# Mutations in a nanobody designed against a flavin-dependent thymidylate synthase

The target was a sequence from the thymidylate synthase (FAD) of a Candidatus Vogelbacteria bacterium, possibly a single domain of the protein. Its site combined a largely hydrophobic helical face with neighbouring strands and a loop. The binder was a 122-residue nanobody, numbered sequentially rather than by an antibody scheme.

Target sequence: MINVVVSELWMVTRTDEAGNTFVMKDDISQELAEAMVELYTERGHKQHYGCHCYTVGSKRDIEKKLNIIPY

Starting nanobody: QVQLQESGGGLVQAGGSLRLSCAVSGSFSDLLDVDWYRQAPGKQRELVASLFLFEMEDYADSVKGRFTITRDNAKNTVYLQMNSLKPEDTAVYYCHAIVFDESASKRLPKYWGQGTQVTVSS

Folding the sequences together gives this model.
Amino acid sequence: MINVVVSELWMVTRTDEAGNTFVMKDDISQELAEAMVELYTERGHKQHYGCHCYTVGSKRDIEKKLNIIPY
Amino acid sequence: QVQLQESGGGLVQAGGSLRLSCAVSGSFSDLLDVDWYRQAPGKQRELVASLFLFEMEDYADSVKGRFTITRDNAKNTVYLQMNSLKPEDTAVYYCHAIVFDESASKRLPKYWGQGTQVTVSS
Repeated sequence: MINVVVSELWMVTRTDEAGNTFVMKDDISQELAEAMVELYTERGHKQHYGCHCYTVGSKRDIEKKLNIIPY
Repeated sequence: QVQLQESGGGLVQAGGSLRLSCAVSGSFSDLLDVDWYRQAPGKQRELVASLFLFEMEDYADSVKGRFTITRDNAKNTVYLQMNSLKPEDTAVYYCHAIVFDESASKRLPKYWGQGTQVTVSS
């Protein structure tokens, strides 16, 4: 089996009660992103936590789709 | 392995201030969360302050406005500035950390410090 290596990267986001979405951490592995979402959801900070997959070339598209505030 | 070293506790009069430090050392890729807990004699350990990766702060209601948690990323050290101390703040204060370690993979290891005593006299 031949695998084409595509550098999938993940980001973790939080969305507050007003609907604003912020990046908590980006350019990380799927396992870390999922672990962070689980951790912060359990801690109960009244926010929605999610993680999102992208490549280097599609990162900006994901940020726009999520309506993330620029740094 | 990861080690947490608390310092800065002591005896102080009511209305005074102390700054606790938690130095995090050892093998890890990133420091995700650092929390301060406290435990008074005969009571359960309670969460006092949390600092999340992007400097999101959360505090117990009993300390809001008086305590401030900060991070010095260059030193992997987290501080708890405690102002306007009251006798009810008397407790052993514990640092708790959640780290990411890519070599340990797939888990978020958690560590406790040994604690530092804070005593507030009236």

All structures and binding effects here were model predictions, and experiments might show otherwise.

In the starting design, the binder's D33, D35 and S50 surrounded target R43, and its D30 paired with target K25. CDR2 reached target R14, M24, Y40 and H45, while CDR3 lay on target L32, A35 and L39. Each candidate was built from and compared with the reference, the best design up to that point. Mutations always refer to the binder.

## 1. L32R, D35N and L53M

Binder L32 (CDR1) and L53 (CDR2) both grazed target M36 and Y40, while D35 (CDR1) formed a salt bridge with target R43. Checked in silico, L32R, D35N and L53M looked like a large downgrade. No reliable pose emerged. Removing a charge partner of R43 and placing arginine by a hydrophobic surface were both plausible causes.

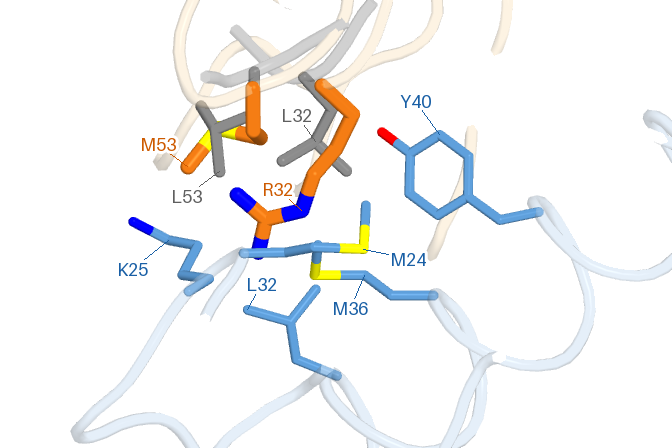
L53M and L32R, laid onto the earlier pose near target M24, M36 and Y40, with old side chains gray, new ones orange and target residues blue. Here and below, any dashes link polar atoms that lie close in one sampled model; only those that persist from model to model count as bonds in the text.

## 2. L53F and F54Y

In CDR2, L53 brushed the target and F54 rested on target M24 and K25. The predicted outcome of L53F with F54Y was no real change in binding. F53 packed against target M24, K25, M36 and Y40, but Y54 found no stable contact, so one ring may simply have taken over from the other.

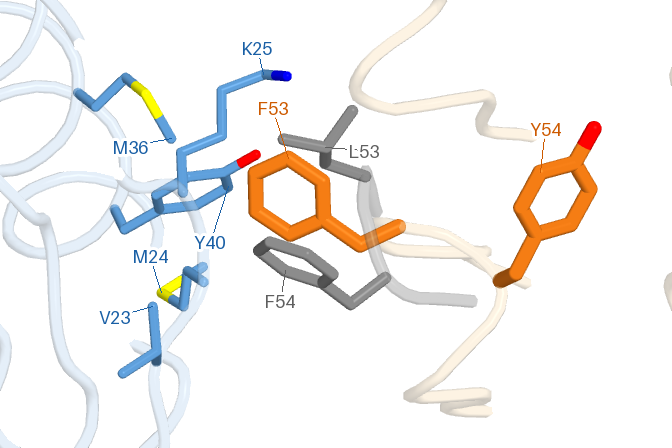
L53F and F54Y near target M24, K25, M36 and Y40.

## 3. L53K and I98R

L53 lay at the edge of the contact, and I98 (CDR3) packed against target L39. With L53K and I98R, predicted affinity fell. The binder could not be placed with confidence. Both mutations put positive charge on hydrophobic surface, and R98 might also have been repelled by target R43.

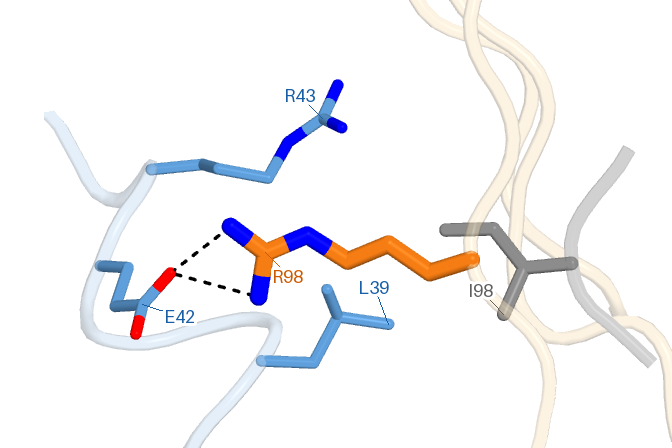
I98R near target L39, E42 and R43.

## 4. L53V and F100D

L53V shortened a side chain that skimmed target M24, and F100D replaced the CDR3 ring lying on target L32. In silico, the pair looked like a downgrade, with no dependable pose. A carboxylate against leucine was a likely liability, although its effect was not isolated.

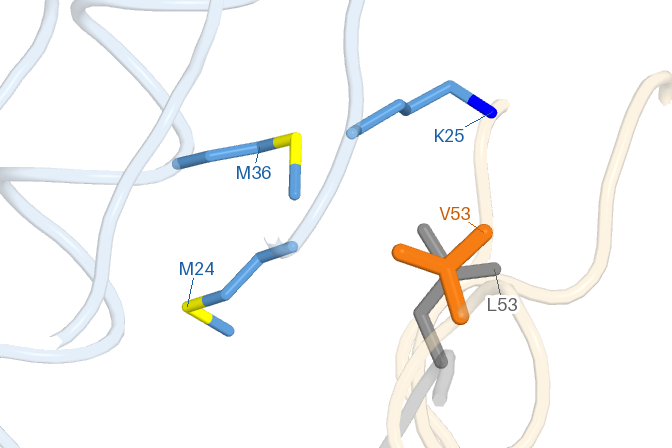
L53V near target M24, K25 and M36.

## 5. D30S, I98L and F100W

D30 (CDR1) paired with target K25, while I98 and F100 covered target L39 and L32, respectively. The computed outcome of D30S, I98L and F100W was a loss of binding. The pose became uncertain. Both CDR3 residues stayed hydrophobic, so their altered shapes may have fitted the helix poorly.

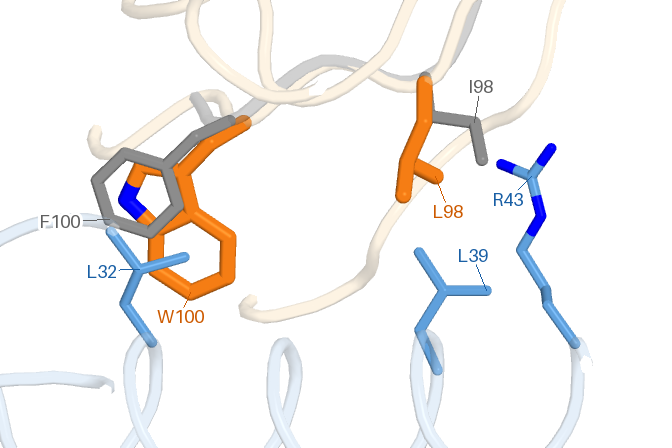
F100W and I98L near target L32, L39 and R43.

## 6. D30G and F100V

D30G removed the partner of target K25, and F100V shrank the residue on target L32. Predicted affinity held steady. G30 made no lasting contact, but V100 still reached target L32, and binder L108 gained packing on target L32 and M36. The salt bridge was apparently dispensable here, perhaps because that packing compensated.

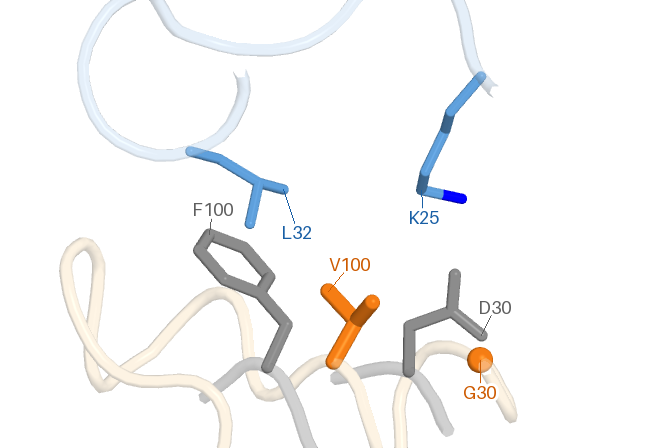
F100V and D30G near target K25 and L32.

## 7. D35E, L53K and L108Y

D35 paired with target R43, L53 bordered target M36, and L108 (CDR3) lay on target A35 and L39. Modelled together, D35E, L53K and L108Y looked like a downgrade, and no convincing pose was found. Glutamate kept the charge but lengthened its reach, lysine again faced hydrophobic surface, and tyrosine may have crowded the helix.

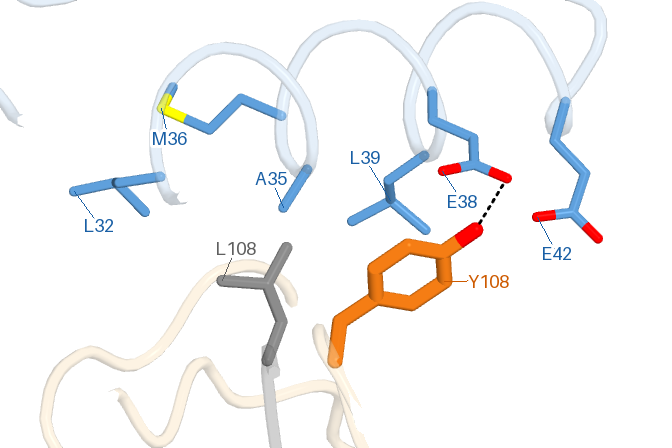
L108Y near target A35, M36 and L39.

## 8. L32K, S50T and F100H

Binder L32 skimmed target M36 and Y40, S50 (CDR2) hydrogen-bonded to target R43, and F100 covered target L32. The predicted outcome of L32K, S50T and F100H was weaker binding, without a trustworthy pose. More polar residues over the helix, or an added methyl group beside R43, could have been responsible.

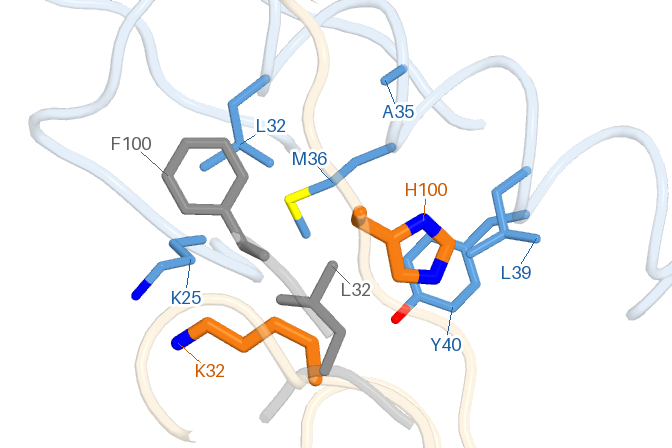
F100H and L32K, laid onto the earlier pose near target L32, M36 and Y40.

## 9. F52T and F54Y

In CDR2, F52 packed against target Y40, R43 and H45, and F54 against target M24 and K25. With F52T and F54Y, predicted affinity rose sharply, and this candidate became the reference.

The pose shifted. T52 kept only target H45, while Y54 settled among target R14, M24, Y40, Q47 and Y49 and hydrogen-bonded to Y49. Binder M56 moved from target R14 to H45, and binder D33 and I98 gained packing on R43. Y54 had found no stable contact in candidate 2, which retained F52, so the smaller threonine probably made room for this arrangement.

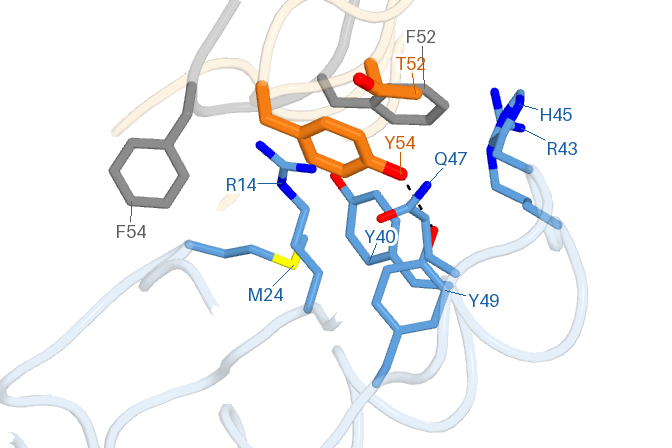
F54Y and F52T near target R14, M24, Y40, H45, Q47 and Y49.

## 10. Y54F, S105R and K106T

Y54 hydrogen-bonded to target Y49, while in CDR3 S105 grazed target E31 and K106 packed against it. Checked computationally, Y54F, S105R and K106T looked like a downgrade. F54 kept most of its packing but lost Q47 and the hydrogen bond, and neither R105 nor T106 did more than brush the helix. Losing the lysine beside acidic E31 may have contributed.

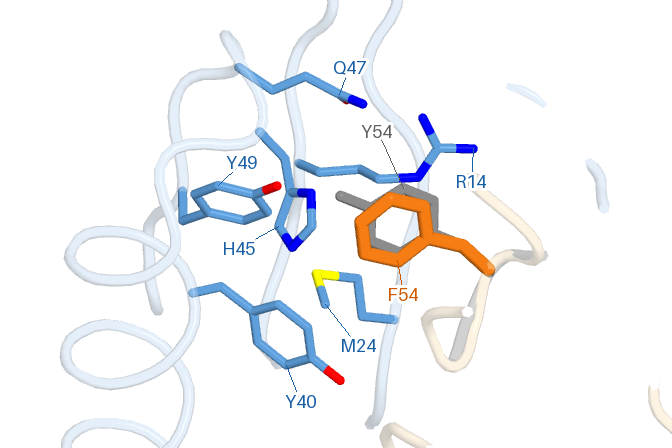
Y54F near target R14, M24, Y40, Q47 and Y49.

## 11. D35G, F100I and S105R

D35 paired with target R43, F100 now spanned target K25, I28, L32 and M36, and S105 lay near target E31. The computed outcome of D35G, F100I and S105R was a large loss of binding. No pose was reliable. Deleting the carboxylate at R43 probably hurt, and isoleucine may have covered the helix less well.

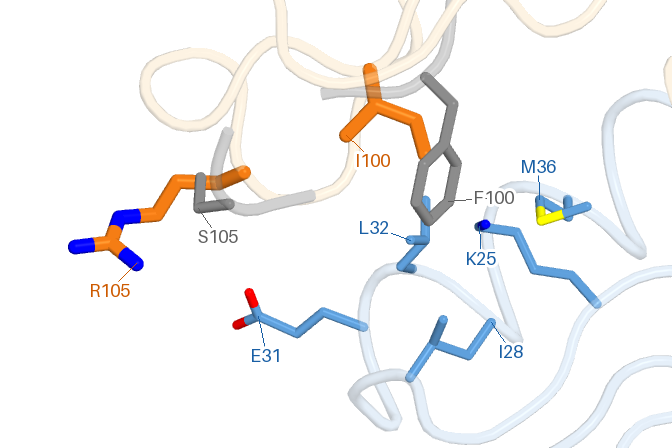
F100I and S105R near target K25, I28, E31, L32 and M36.

## 12. L32M, D33E and D35M

In CDR1, L32 had only marginal contacts, D33 hydrogen-bonded to target Y40, and both D33 and D35 paired with target R43. With L32M, D33E and D35M, predicted affinity fell steeply.

In a shifted pose, M32 packed along the helix and E33 kept a salt bridge to R43, but M35 had no steady partner. Binder S50 lost its hydrogen bond to R43, and D30 its pairing with target K25. The added hydrophobic contact apparently could not replace the polar network.

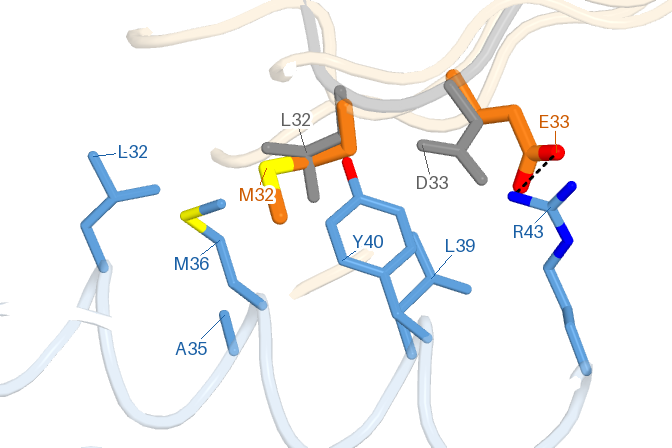
L32M and D33E near target M36, L39, Y40 and R43, with the old binder laid onto the new pose.

## 13. L53F and E102L

L53 now packed against target M24, and E102 (CDR3) just reached target L32. In silico, L53F with E102L looked like a large downgrade. F53 spread across target M24, K25, M36 and Y40, whereas L102 made only glancing contacts. Binder D30 and D33 lost their salt bridges to target K25 and R43, which probably outweighed the extra packing.

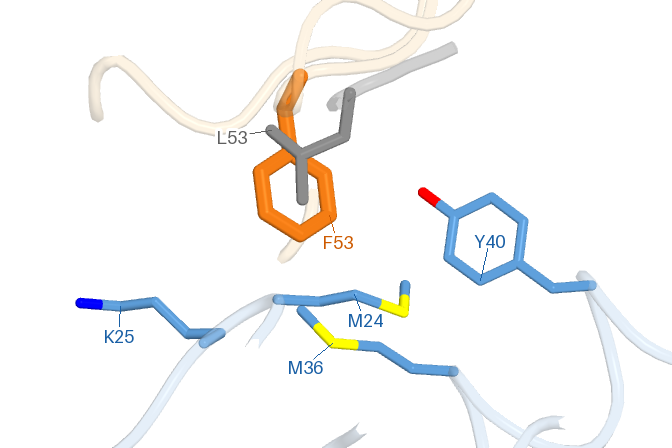
L53F near target M24, K25, M36 and Y40.

## 14. L53F and D101N

L53 rested on target M24, and D101 (CDR3) skimmed target L32. The predicted outcome of L53F with D101N was essentially unchanged binding. F53 added target M36 and Y40, N101 made no stable contact, and binder M56 and L108 lost target H45 and A35, respectively. F53 thus seemed tolerable, casting suspicion on E102L in candidate 13.

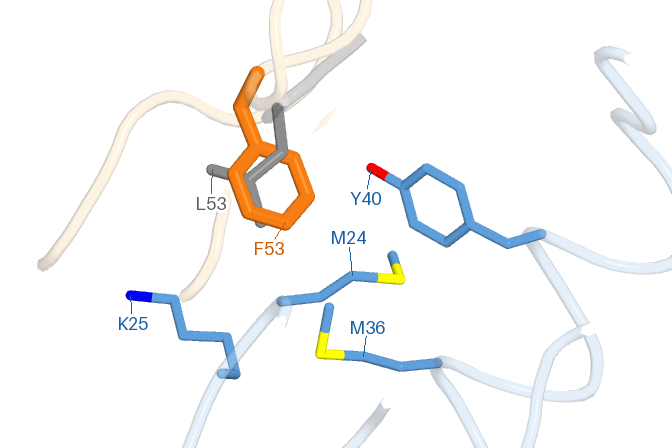
L53F beside target M24, K25, M36 and Y40.

## 15. E102L and K106T

In CDR3, E102 grazed target L32 and K106 lay against target E31. With E102L and K106T, predicted affinity dropped sharply. The pose shifted, and L102 took over the E31 contact as T106 disengaged. Binder D30, S50 and T52 lost target K25, R43 and H45, respectively. This second large loss involving E102L suggested that the glutamate mattered, though its slight contact did not explain why.

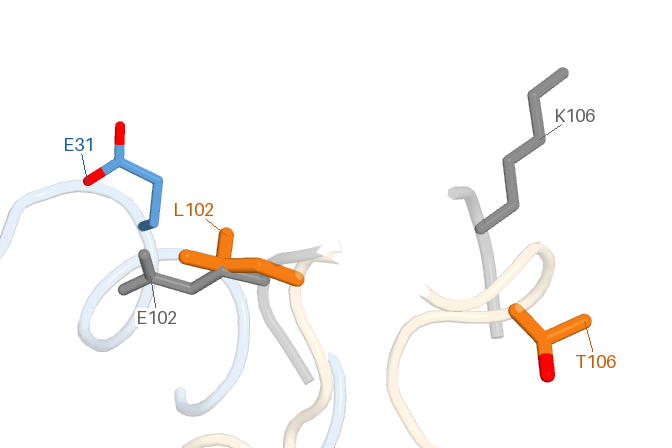
E102L and K106T near target E31, with the old binder laid onto the new pose.

## 16. L53F and P109L

L53 packed against target M24, while P109 (CDR3) had no steady target contact. Modelled together, L53F and P109L looked like a downgrade. F53 lay on target K25 and M36, and L109 stayed off the target. Despite new contacts elsewhere, binder S50 lost its bond to target R43 and Y54 its packing on target Y49. The proline may have helped shape CDR3.

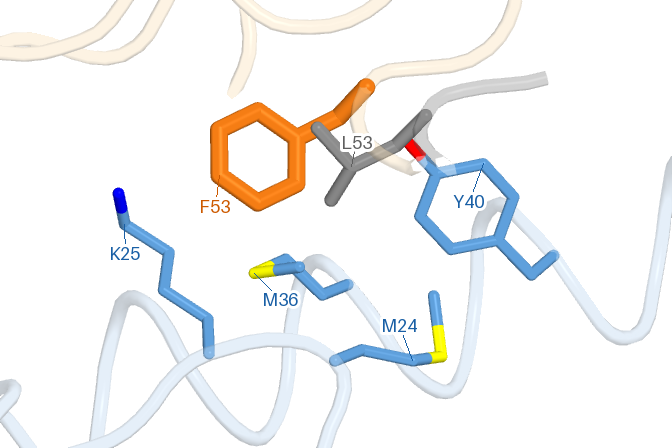
L53F next to target M24, K25, M36 and Y40.

## 17. L53M, F100G and D101G

L53 touched target M24, F100 covered target K25, I28, L32 and M36, and D101 brushed target L32. The computed outcome of L53M, F100G and D101G was a loss of binding. M53 extended to target M36 and Y40, but neither glycine held a contact. Uncovering the hydrophobic patch and loosening CDR3 were the likely costs.

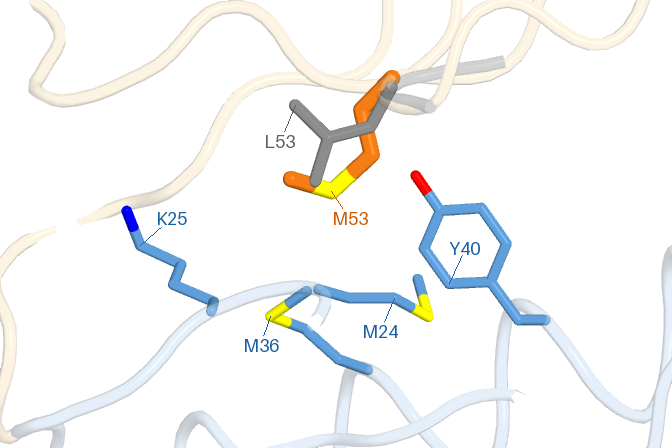
L53M near target M24, K25, M36 and Y40.

## 18. T52S, Y54E and K106H

T52 rested on target H45, Y54 filled the pocket by target Y49, and K106 lay on target E31. With T52S, Y54E and K106H, predicted affinity fell. H106 kept E31, but S52 and binder M56 both lost H45. E54 formed a salt bridge with target R14 while giving up Y40, Q47 and Y49, suggesting that a charge pair was a poor substitute for the ring.

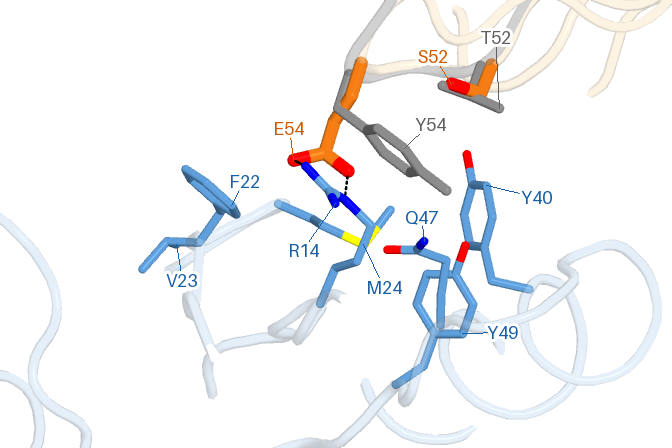
Y54E and T52S near target R14, M24, Y40, Q47 and Y49.

## 19. Y54F, D101P and L108I

Y54 hydrogen-bonded to target Y49, D101 grazed target L32, and L108 lay on target A35, M36 and L39. Checked in silico, Y54F, D101P and L108I looked like an upgrade, and this candidate became the reference.

F54 kept all the ring's packing without the hydrogen bond. P101 packed against target L32, I108 retained A35 and M36, and binder L53 gained target Y40. Proline may have stiffened CDR3 while offering a nonpolar surface, though no mutation was isolated. The hydroxyl at 54 appeared dispensable, so the loss in candidate 10 may have come from its CDR3 mutations.

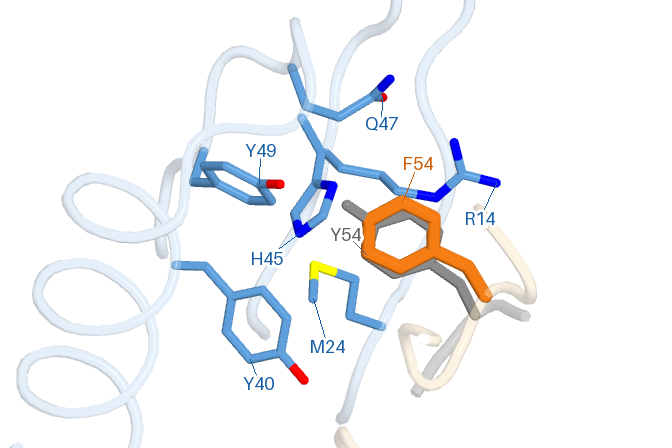
Y54F beside target R14, M24, Y40, Q47 and Y49.

## The final design and the target's preferences

Candidate 19 was the best design overall, with a confidently modelled interface and far better predicted binding than the start. It carried F52T, D101P and L108I, position 54 having returned to phenylalanine.

Final nanobody: QVQLQESGGGLVQAGGSLRLSCAVSGSFSDLLDVDWYRQAPGKQRELVASLTLFEMEDYADSVKGRFTITRDNAKNTVYLQMNSLKPEDTAVYYCHAIVFPESASKRIPKYWGQGTQVTVSS

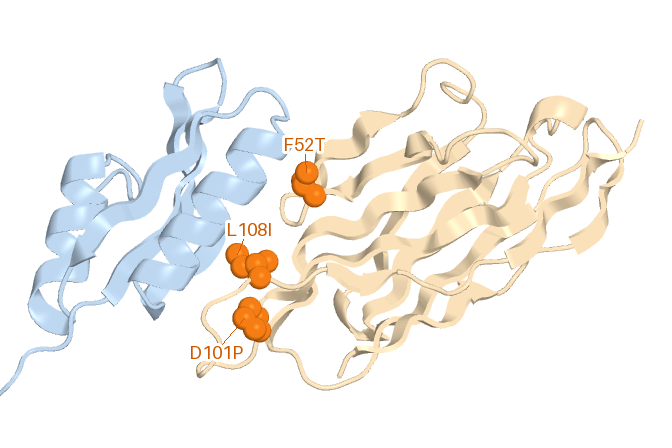
The final complex, with the target pale blue, the binder pale orange and side chains that differ from the start as orange spheres.

The predictions favored a compact polar cluster of binder D33, D35 and S50 around target R43, with D33 also bonding to target Y40. Every candidate that altered this cluster fared worse, although each carried other mutations. The salt bridge from binder D30 to target K25 seemed less essential.

In CDR2, they favored threonine at 52 against target H45, together with an aromatic ring at 54 among target R14, M24, Y40, Q47 and Y49. Leucine sufficed at 53, where larger side chains added contacts but never accompanied a predicted gain.

Over the target helix, they favored nonpolar CDR3 residues: I98 on target L39, F100 and P101 on target L32, and I108 on target A35 and M36. Changes to avoid, all inferred from combined mutations, included charges at binder positions 32, 53, 98 and 100, glycines at 100 and 101, and replacement of binder E102, K106 or P109.